The target is the PH domain of the bud site selection protein 4 homolog from Eremothecium gossypii.

Target sequence: AIAMEGFMWQEGGDTEVLKRRYFTLNGTQLVAHHEITKKPKAMINLLRVEKLLTEAEISREMLSSSSRCFTDLVLLHECFVLFFENGEEIMFNPDTKTEKLEWIEKLRKVIE

The starting design is a helical minibinder of 86 residues: SIARVLNYLENGDDGGPPTYDDHLFAAKIAVDLVEFLRDARSPEDRASAERARRIARRALAEMKRRGPKNPRSDLAAIAEYEAVLQ

This is the structural model for those sequences.
């Protein structure tokens, strides 16, 4: 069964720019779907995540990509970042603070 | 910086007409900045907060005028954003 679902803006992973996608959390897989068609676009394996940090926990030097569209914005808005074992980073921007807190709760249960 | 973010939200990067998604994103970021600056004391930061409120209200008005693209999700977000802006 799907533990969580909803829209989030994503930067990183299979996308170079911030895009709004629909996500479903199913077991250890976070699946990104096209916003309109809902076709699956990517699967994110949460077993490979080292840590989940919010904008309040991240410092600028922790972010590896200075060319991201909104790298300067990470510290100024409601977001969280998944840091992977291979050094990849994926930033997620839920539409609201309420959704952000719910996503973090559900994701941490899988990751931690 | 805050000013750079606000300029981006008002002017954009590519010069094309703003899409619904551009307005939704502008509303989200502007509302986050309003909350970030809630207790701002300097005249510059208070001016930035007022600018962010103006940007958010304009973006929300345009989303409503066009109609929500994803009604259940977008209407919930609009309600939460408006609660911050009151």
């Amino acid at each position: 069964a799907i533990a969580m679902e909803g829209f989030m803006w994503q930067e990183g992973g299979d996308t170079e720019v911030l895009k709004r996608r629909y996500f479903t959390l199913n077991g250890t897989q976070l699946v990104a779907h096209h916003e309109i068609t809902k076709k699956p676009k990517a699967m994110i394996n949460l077993l490979r995540v080292e840590k989940l940090l919010t904008e309040a926990e991240i410092s600028r030097e922790m972010l590896s990509s200075s060319s991201r569209c909104f790298t300067d914005l990470v510290l100024l808005h409601e977001c969280f970042v998944l840091f992977f074992e291979n050094g990849e980073e994926i930033m997620f921007n839920p539409d609201t603070k309420t959704e952000k807190l719910e996503w973090i709760e559900k994701l941490r249960k899988v990751i931690e | 910086s805050i000013a750079r973010v606000l300029n981006y939200l008002e002017n954009g990067d590519d010069g094309g007409p703003p899409t619904y998604d551009d307005h939704l994103f502008a509303a989200k970021i502007a509302v986050d900045l309003v909350e970030f600056l809630r207790d701002a004391r300097s005249p510059e930061d208070r001016a930035s907060a007022e600018r962010a409120r103006r940007i958010a209200r304009r973006a929300l008005a345009e989303m409503k005028r066009r109609g929500p693209k994803n009604p259940r999700s977008d209407l919930a977000a609009i309600a939460e954003y408006e609660a911050v802006l009151q």

The site on the target spans strand residues F7, W9, R20 and N93, helical residues L73, V74, K97 and T98, and loops that include E35, H77, E78 and P94 to T96. Every structure and binding outcome described here is computed, not measured.

## Variant 1: R4G

What does R4G, in the binder's first helix, do to the starting design?

Prediction: The two come out about level. Neither arginine nor glycine keeps a lasting contact with the target, which probably explains the tie. The starting design remains the current lead, the design on which the next edit is made.

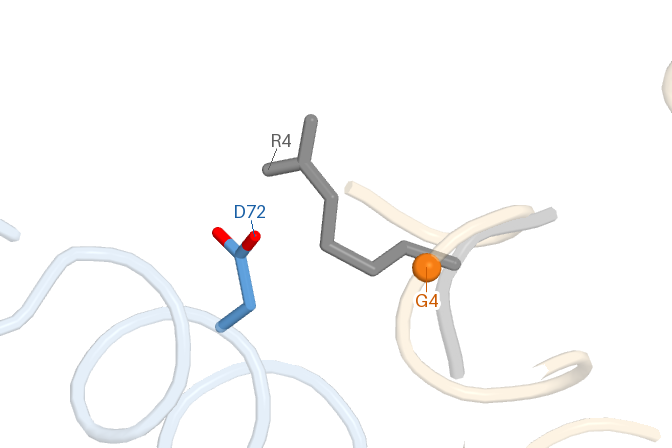
R4G near target D72, with the old side chain in gray, the new residue in orange and the target in blue. The close-ups each come from a single predicted structure, whose polar contacts are dashed; the description keeps to bonds found in a majority of the models.

## Variant 2: E80K

What follows when E80K reverses a charge in helix 4?

Prediction: The variant falls far behind. Glutamate rests against target T96 and hydrogen-bonds to T98 and the backbone of K97 and T98. With lysine, the binder cannot be placed reliably, plausibly because an amine cannot replace a carboxylate as a hydrogen-bond acceptor there.

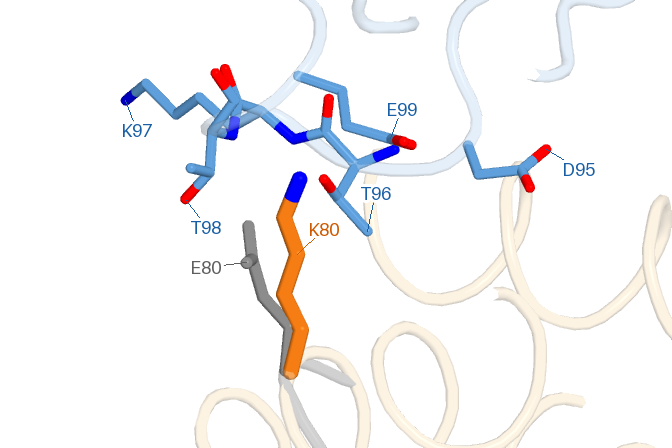
E80K laid onto the earlier pose, beside target T96, K97 and T98.

## Variant 3: L33V and E80D

How do two shorter side chains fare, L33V in helix 2 and E80D in helix 4?

Prediction: The pair is far inferior by the score, and no dependable binding arrangement emerges. In the current lead, binder L33 touches target L76, while E80 bonds to target K97 and T98. Aspartate keeps the charge but may not reach, though either edit could be responsible.

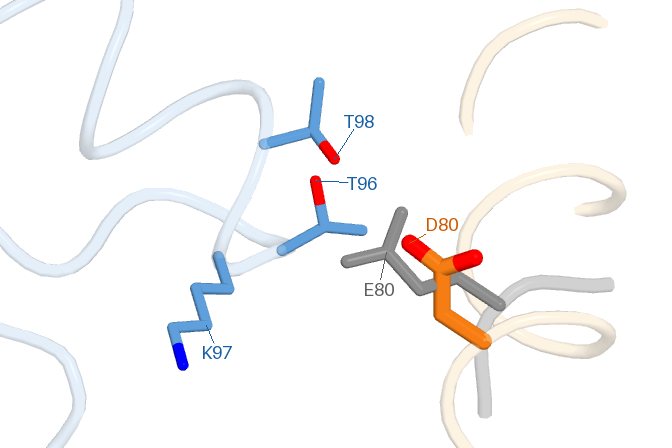
E80D beside target T96, K97 and T98.

## Variant 4: N70H

Does N70H, in the loop before helix 4, make a difference?

Prediction: The modelled interaction gets stronger, and N70H is carried forward. Like asparagine, histidine lies against target F7 and hydrogen-bonds to target E35. Its ring also packs against that glutamate, suggesting a snugger fit. Elsewhere, binder Y81 gains contact with target T96.

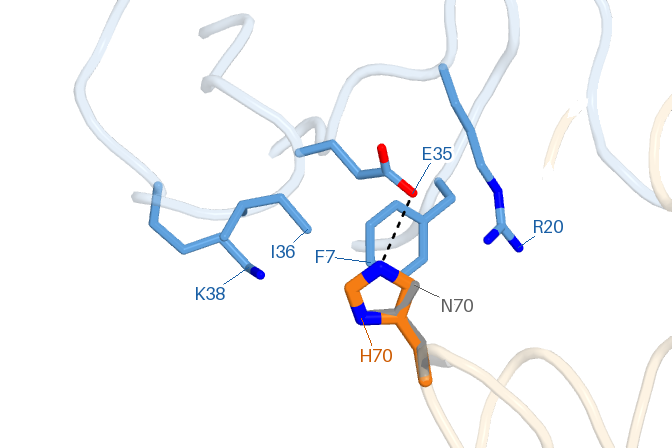
N70H among target F7, R20, E35, I36 and K38.

## Variant 5: K28S

What happens when K28S puts a small polar residue in helix 2?

Prediction: This variant comes out far behind the current lead. Lysine runs along target W9 and N93 and hydrogen-bonds to the backbone of P94. Serine is probably too short for either job, and the binder's placement becomes uncertain.

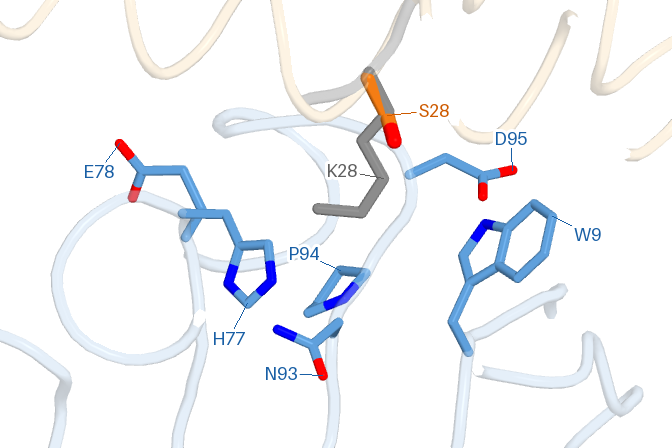
K28S laid onto the earlier pose, near target W9, N93 and P94.

## Variant 6: P43A and L75G

What comes of combining P43A in helix 3 with L75G in helix 4?

Prediction: The modelled interaction gets much weaker. Neither position steadily touches the target before or after, so direct contacts do not explain it. Other contacts shift, with binder I29 leaving target H77, for example. Glycine may loosen helix 4, but the edits are not tested separately.

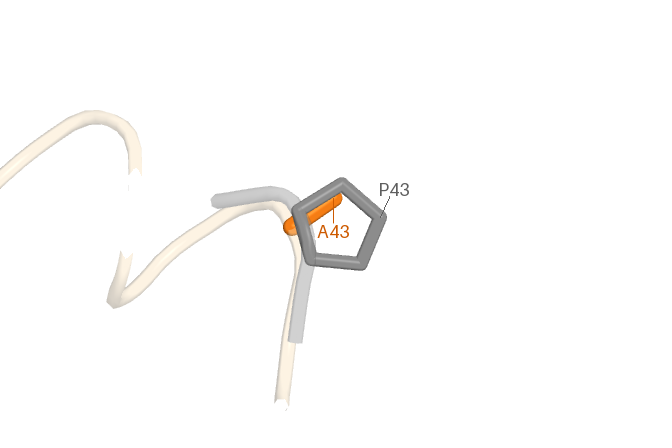
P43A, with no target residue close enough to draw.

## Variant 7: L24F and D32Y

How does helix 2 respond to two aromatic rings, from L24F and D32Y?

Prediction: The variant comes out ahead, and both edits join the current lead. Phenylalanine keeps leucine's contacts with target W9 and R20 and adds D95. Tyrosine stays against target H77, giving up aspartate's hydrogen bond to the backbone of target E78 but also removing a negative charge beside that acid. Fuller packing, less repulsion or both may account for the gain.

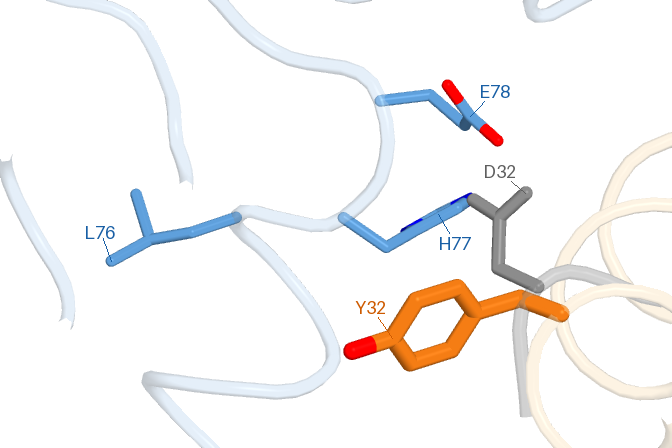
D32Y beside target L76, H77 and E78.

## Variant 8: D21N

What if D21N swaps an acid for an amide in helix 2?

Prediction: It is superior by the score and becomes the current lead. Both residues touch target W9, but aspartate sits near the like-charged target E35, whereas asparagine hydrogen-bonds to it. A repulsion appears to become an attraction with almost no change in size.

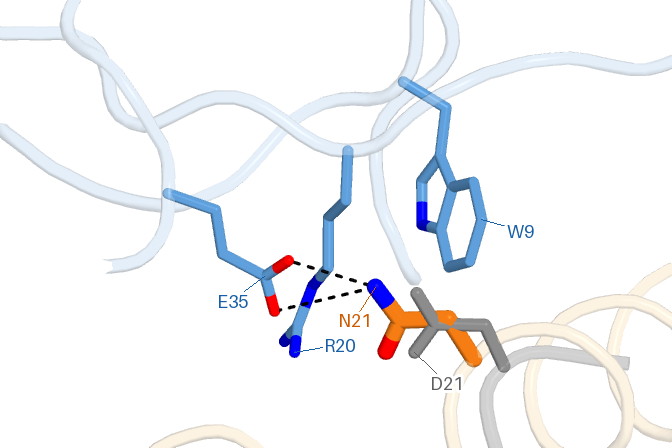
D21N beside target W9, R20 and E35.

## Variant 9: L33R

Where does L33R, a new positive charge in helix 2, leave the design?

Prediction: It comes out behind. Leucine now rests on target L73, while arginine finds no lasting partner, and binder Y32 loses its own contact with L73. This nonpolar patch seems to suit leucine better.

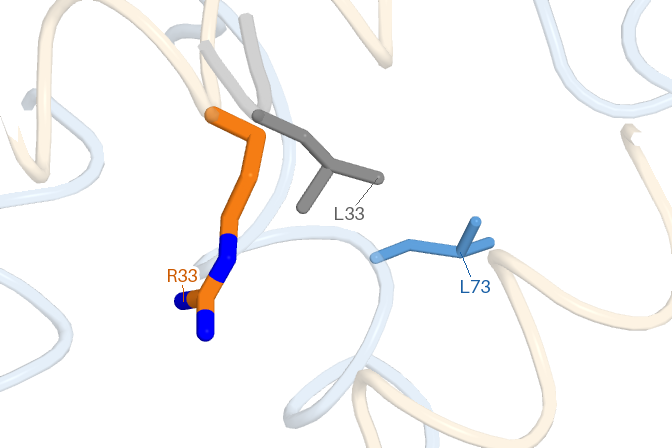
L33R near target L73.

## Variant 10: E35Y

What is the effect of E35Y in the binder's helix 2?

Prediction: The modelled interaction weakens. The binder's glutamate lies near the like charge of target E78 but forms a salt bridge with target K97. Tyrosine engages neither, suggesting that the bridge is worth more than relief from the repulsion.

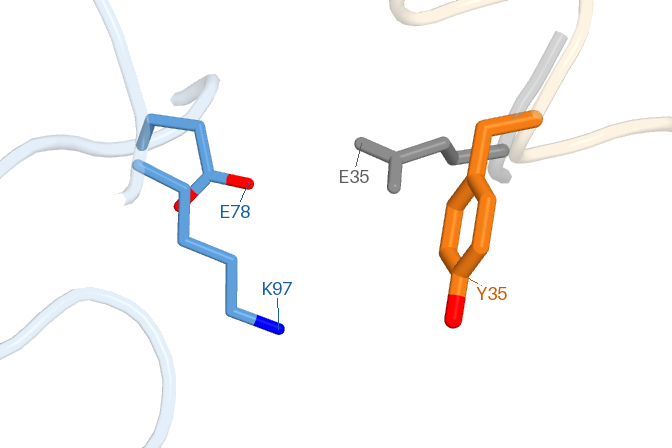
Binder E35Y near target E78 and K97.

## Variant 11: E35K

And what about E35K, with the opposite charge at that binder position?

Prediction: The variant is inferior to the current lead by the score. Lysine forms a salt bridge with target E78 in place of the one with K97, while binder Y32 and L33 both lose target L73. The two bridges do not appear interchangeable, perhaps because the neighboring packing shifts.

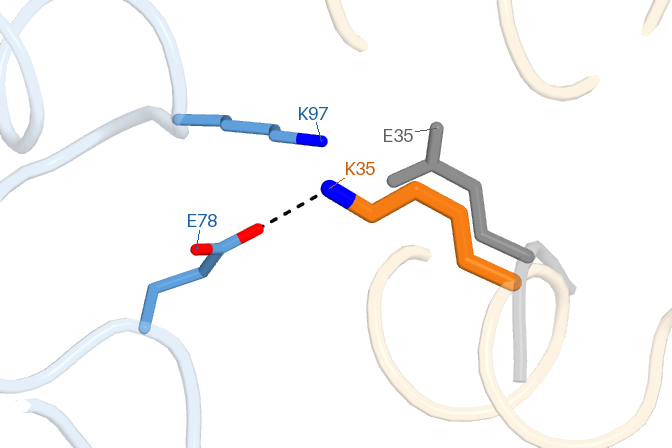
Binder E35K near target E78 and K97.

## Variant 12: F24V

How does the design fare when F24V trades a helix 2 ring for a small branched side chain?

Prediction: It lands far behind. Phenylalanine spans target W9, R20 and D95, but valine reaches only W9, and binder K28 and I29 no longer pack against target H77. Valine probably leaves the space underfilled, despite new hydrogen bonds elsewhere.

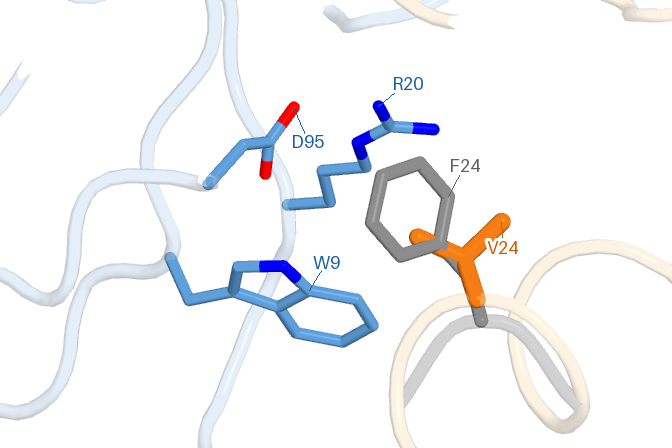
F24V beside target W9, R20 and D95.

## Variant 13: Y32V

What does a similar trade, Y32V, do two turns along the helix?

Prediction: The modelled interaction gets weaker. Tyrosine covers target L73, H77 and E78, whereas valine meets V74 and E78. Binder K28 and I29 also lose their packing on H77, so the ring may help seat this stretch of helix.

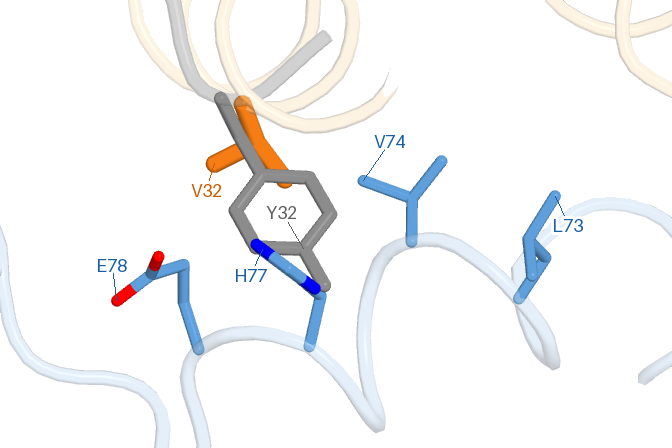
Y32V among target L73, V74, H77 and E78.

## Variant 14: H70E

What happens when H70E places an acid in the binder's loop?

Prediction: This variant trails the current lead. Glutamate keeps the contact with target F7 and gains a salt bridge to target K38, but loses histidine's packing and hydrogen bond with target E35. That acidic neighbor likely prefers a hydrogen-bond donor.

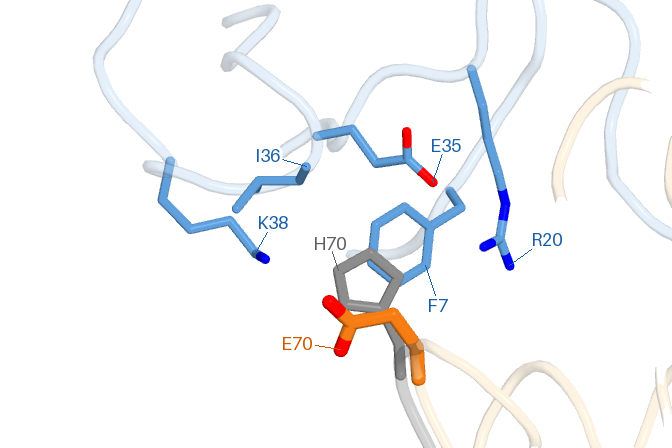
H70E near target F7, E35 and K38.

## Variant 15: F25H

Does it matter if F25H makes a helix 2 ring smaller and more polar?

Prediction: Yes, the result is inferior by the score. Phenylalanine nestles among target W9, V17, L18 and V74, while histidine retains only W9 and L18. This hydrophobic cluster appears to favor the larger, nonpolar ring.

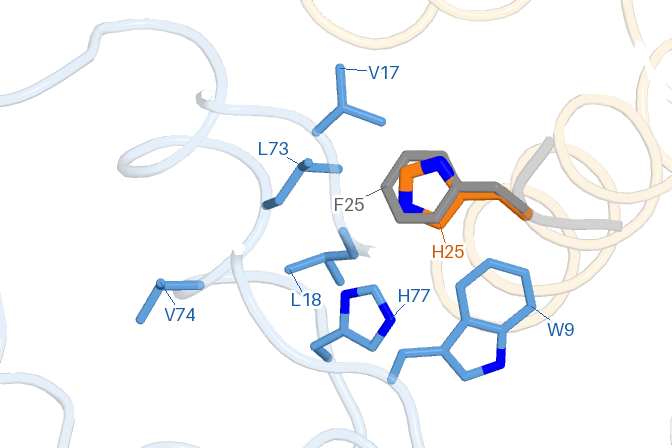
F25H among target W9, V17, L18 and V74.

## Variant 16: L33Y and E35V

How do L33Y and E35V act together in the binder's helix 2?

Prediction: They put the design behind. Neither new residue holds on to the target, so leucine's contact with target L73 and glutamate's salt bridge with target K97 both disappear. Each loss may contribute, in unknown proportions.

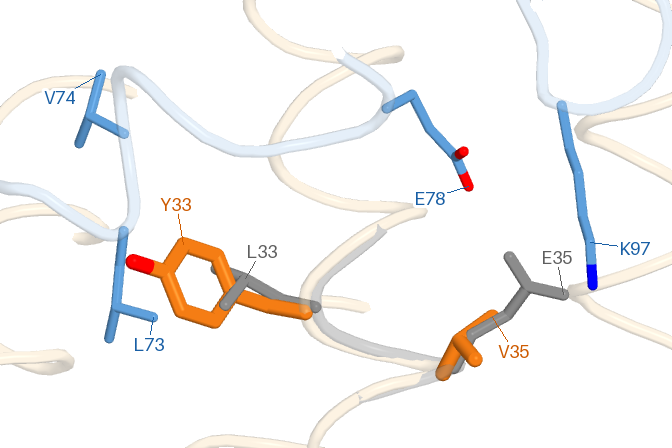
Binder L33Y and E35V near target L73, V74, E78 and K97.

## Variant 17: F24W

What does F24W, with its larger ring, do in helix 2?

Prediction: The modelled interaction becomes far weaker. Tryptophan touches target W9, R20 and D95 just as phenylalanine does, and binder L33 loses target L73, which hardly explains so large a drop. Taken with F24V, this suggests a space with a narrow size tolerance.

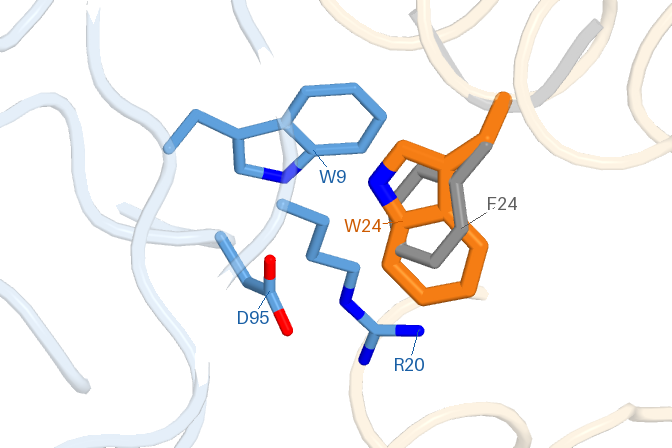
F24W beside target W9, R20 and D95.

## Variant 18: K69F and H70M

What if K69F and H70M make the binder's loop more hydrophobic?

Prediction: By the score, the variant is far inferior. Lysine's salt bridge and histidine's hydrogen bond to target E35 vanish, along with histidine's packing on target F7, and neither replacement settles against the target. The loop likely needs its polar groups, although the loss cannot be assigned to one edit.

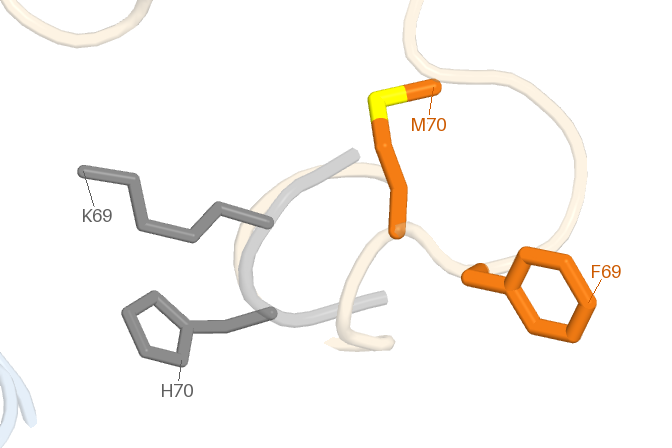
K69F and H70M, with the old binder laid onto the new pose and no target residue close enough to draw.

## What the predictions favor

The best design overall is variant 8, which carries D21N, L24F, D32Y and N70H. It comes out far ahead of the start in the prediction, and its interface is modelled with confidence.

Final sequence: SIARVLNYLENGDDGGPPTYNDHFFAAKIAVYLVEFLRDARSPEDRASAERARRIARRALAEMKRRGPKHPRSDLAAIAEYEAVLQ

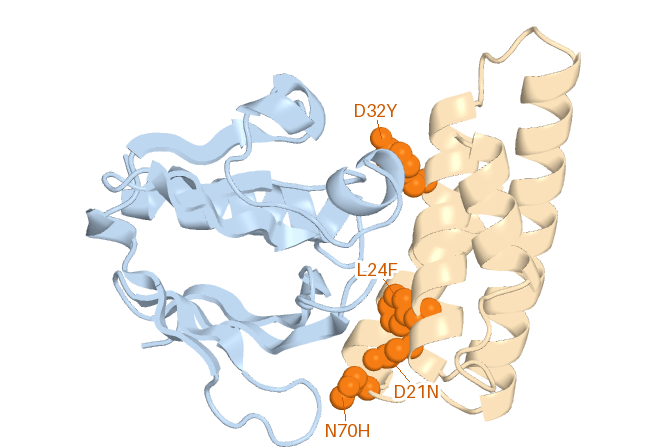
The final complex, with the target pale blue, the binder pale orange and the side chains that differ from the start as orange spheres.

The predictions favor a binder whose helix 2 packs closely around target W9 and H77. On the binder, that means phenylalanine at 24, a nonpolar ring at 25, a long lysine at 28 that reaches the backbone of target P94, and tyrosine at 32 with leucine at 33 against target L73.

Around this core, they favor matched polar partners. Target E35 is met by hydrogen bonds from binder N21 and H70 and a salt bridge from binder K69. Binder E35 pairs with target K97, and a glutamate at binder position 80 bonds to target T96 through T98.

The models argue against acids facing target E35, valine or tryptophan at binder position 24, shortening binder K28 or Y32, and replacing binder L33, E35 or E80. Positions away from the interface also call for care, since edits there can sharply weaken the predicted interaction.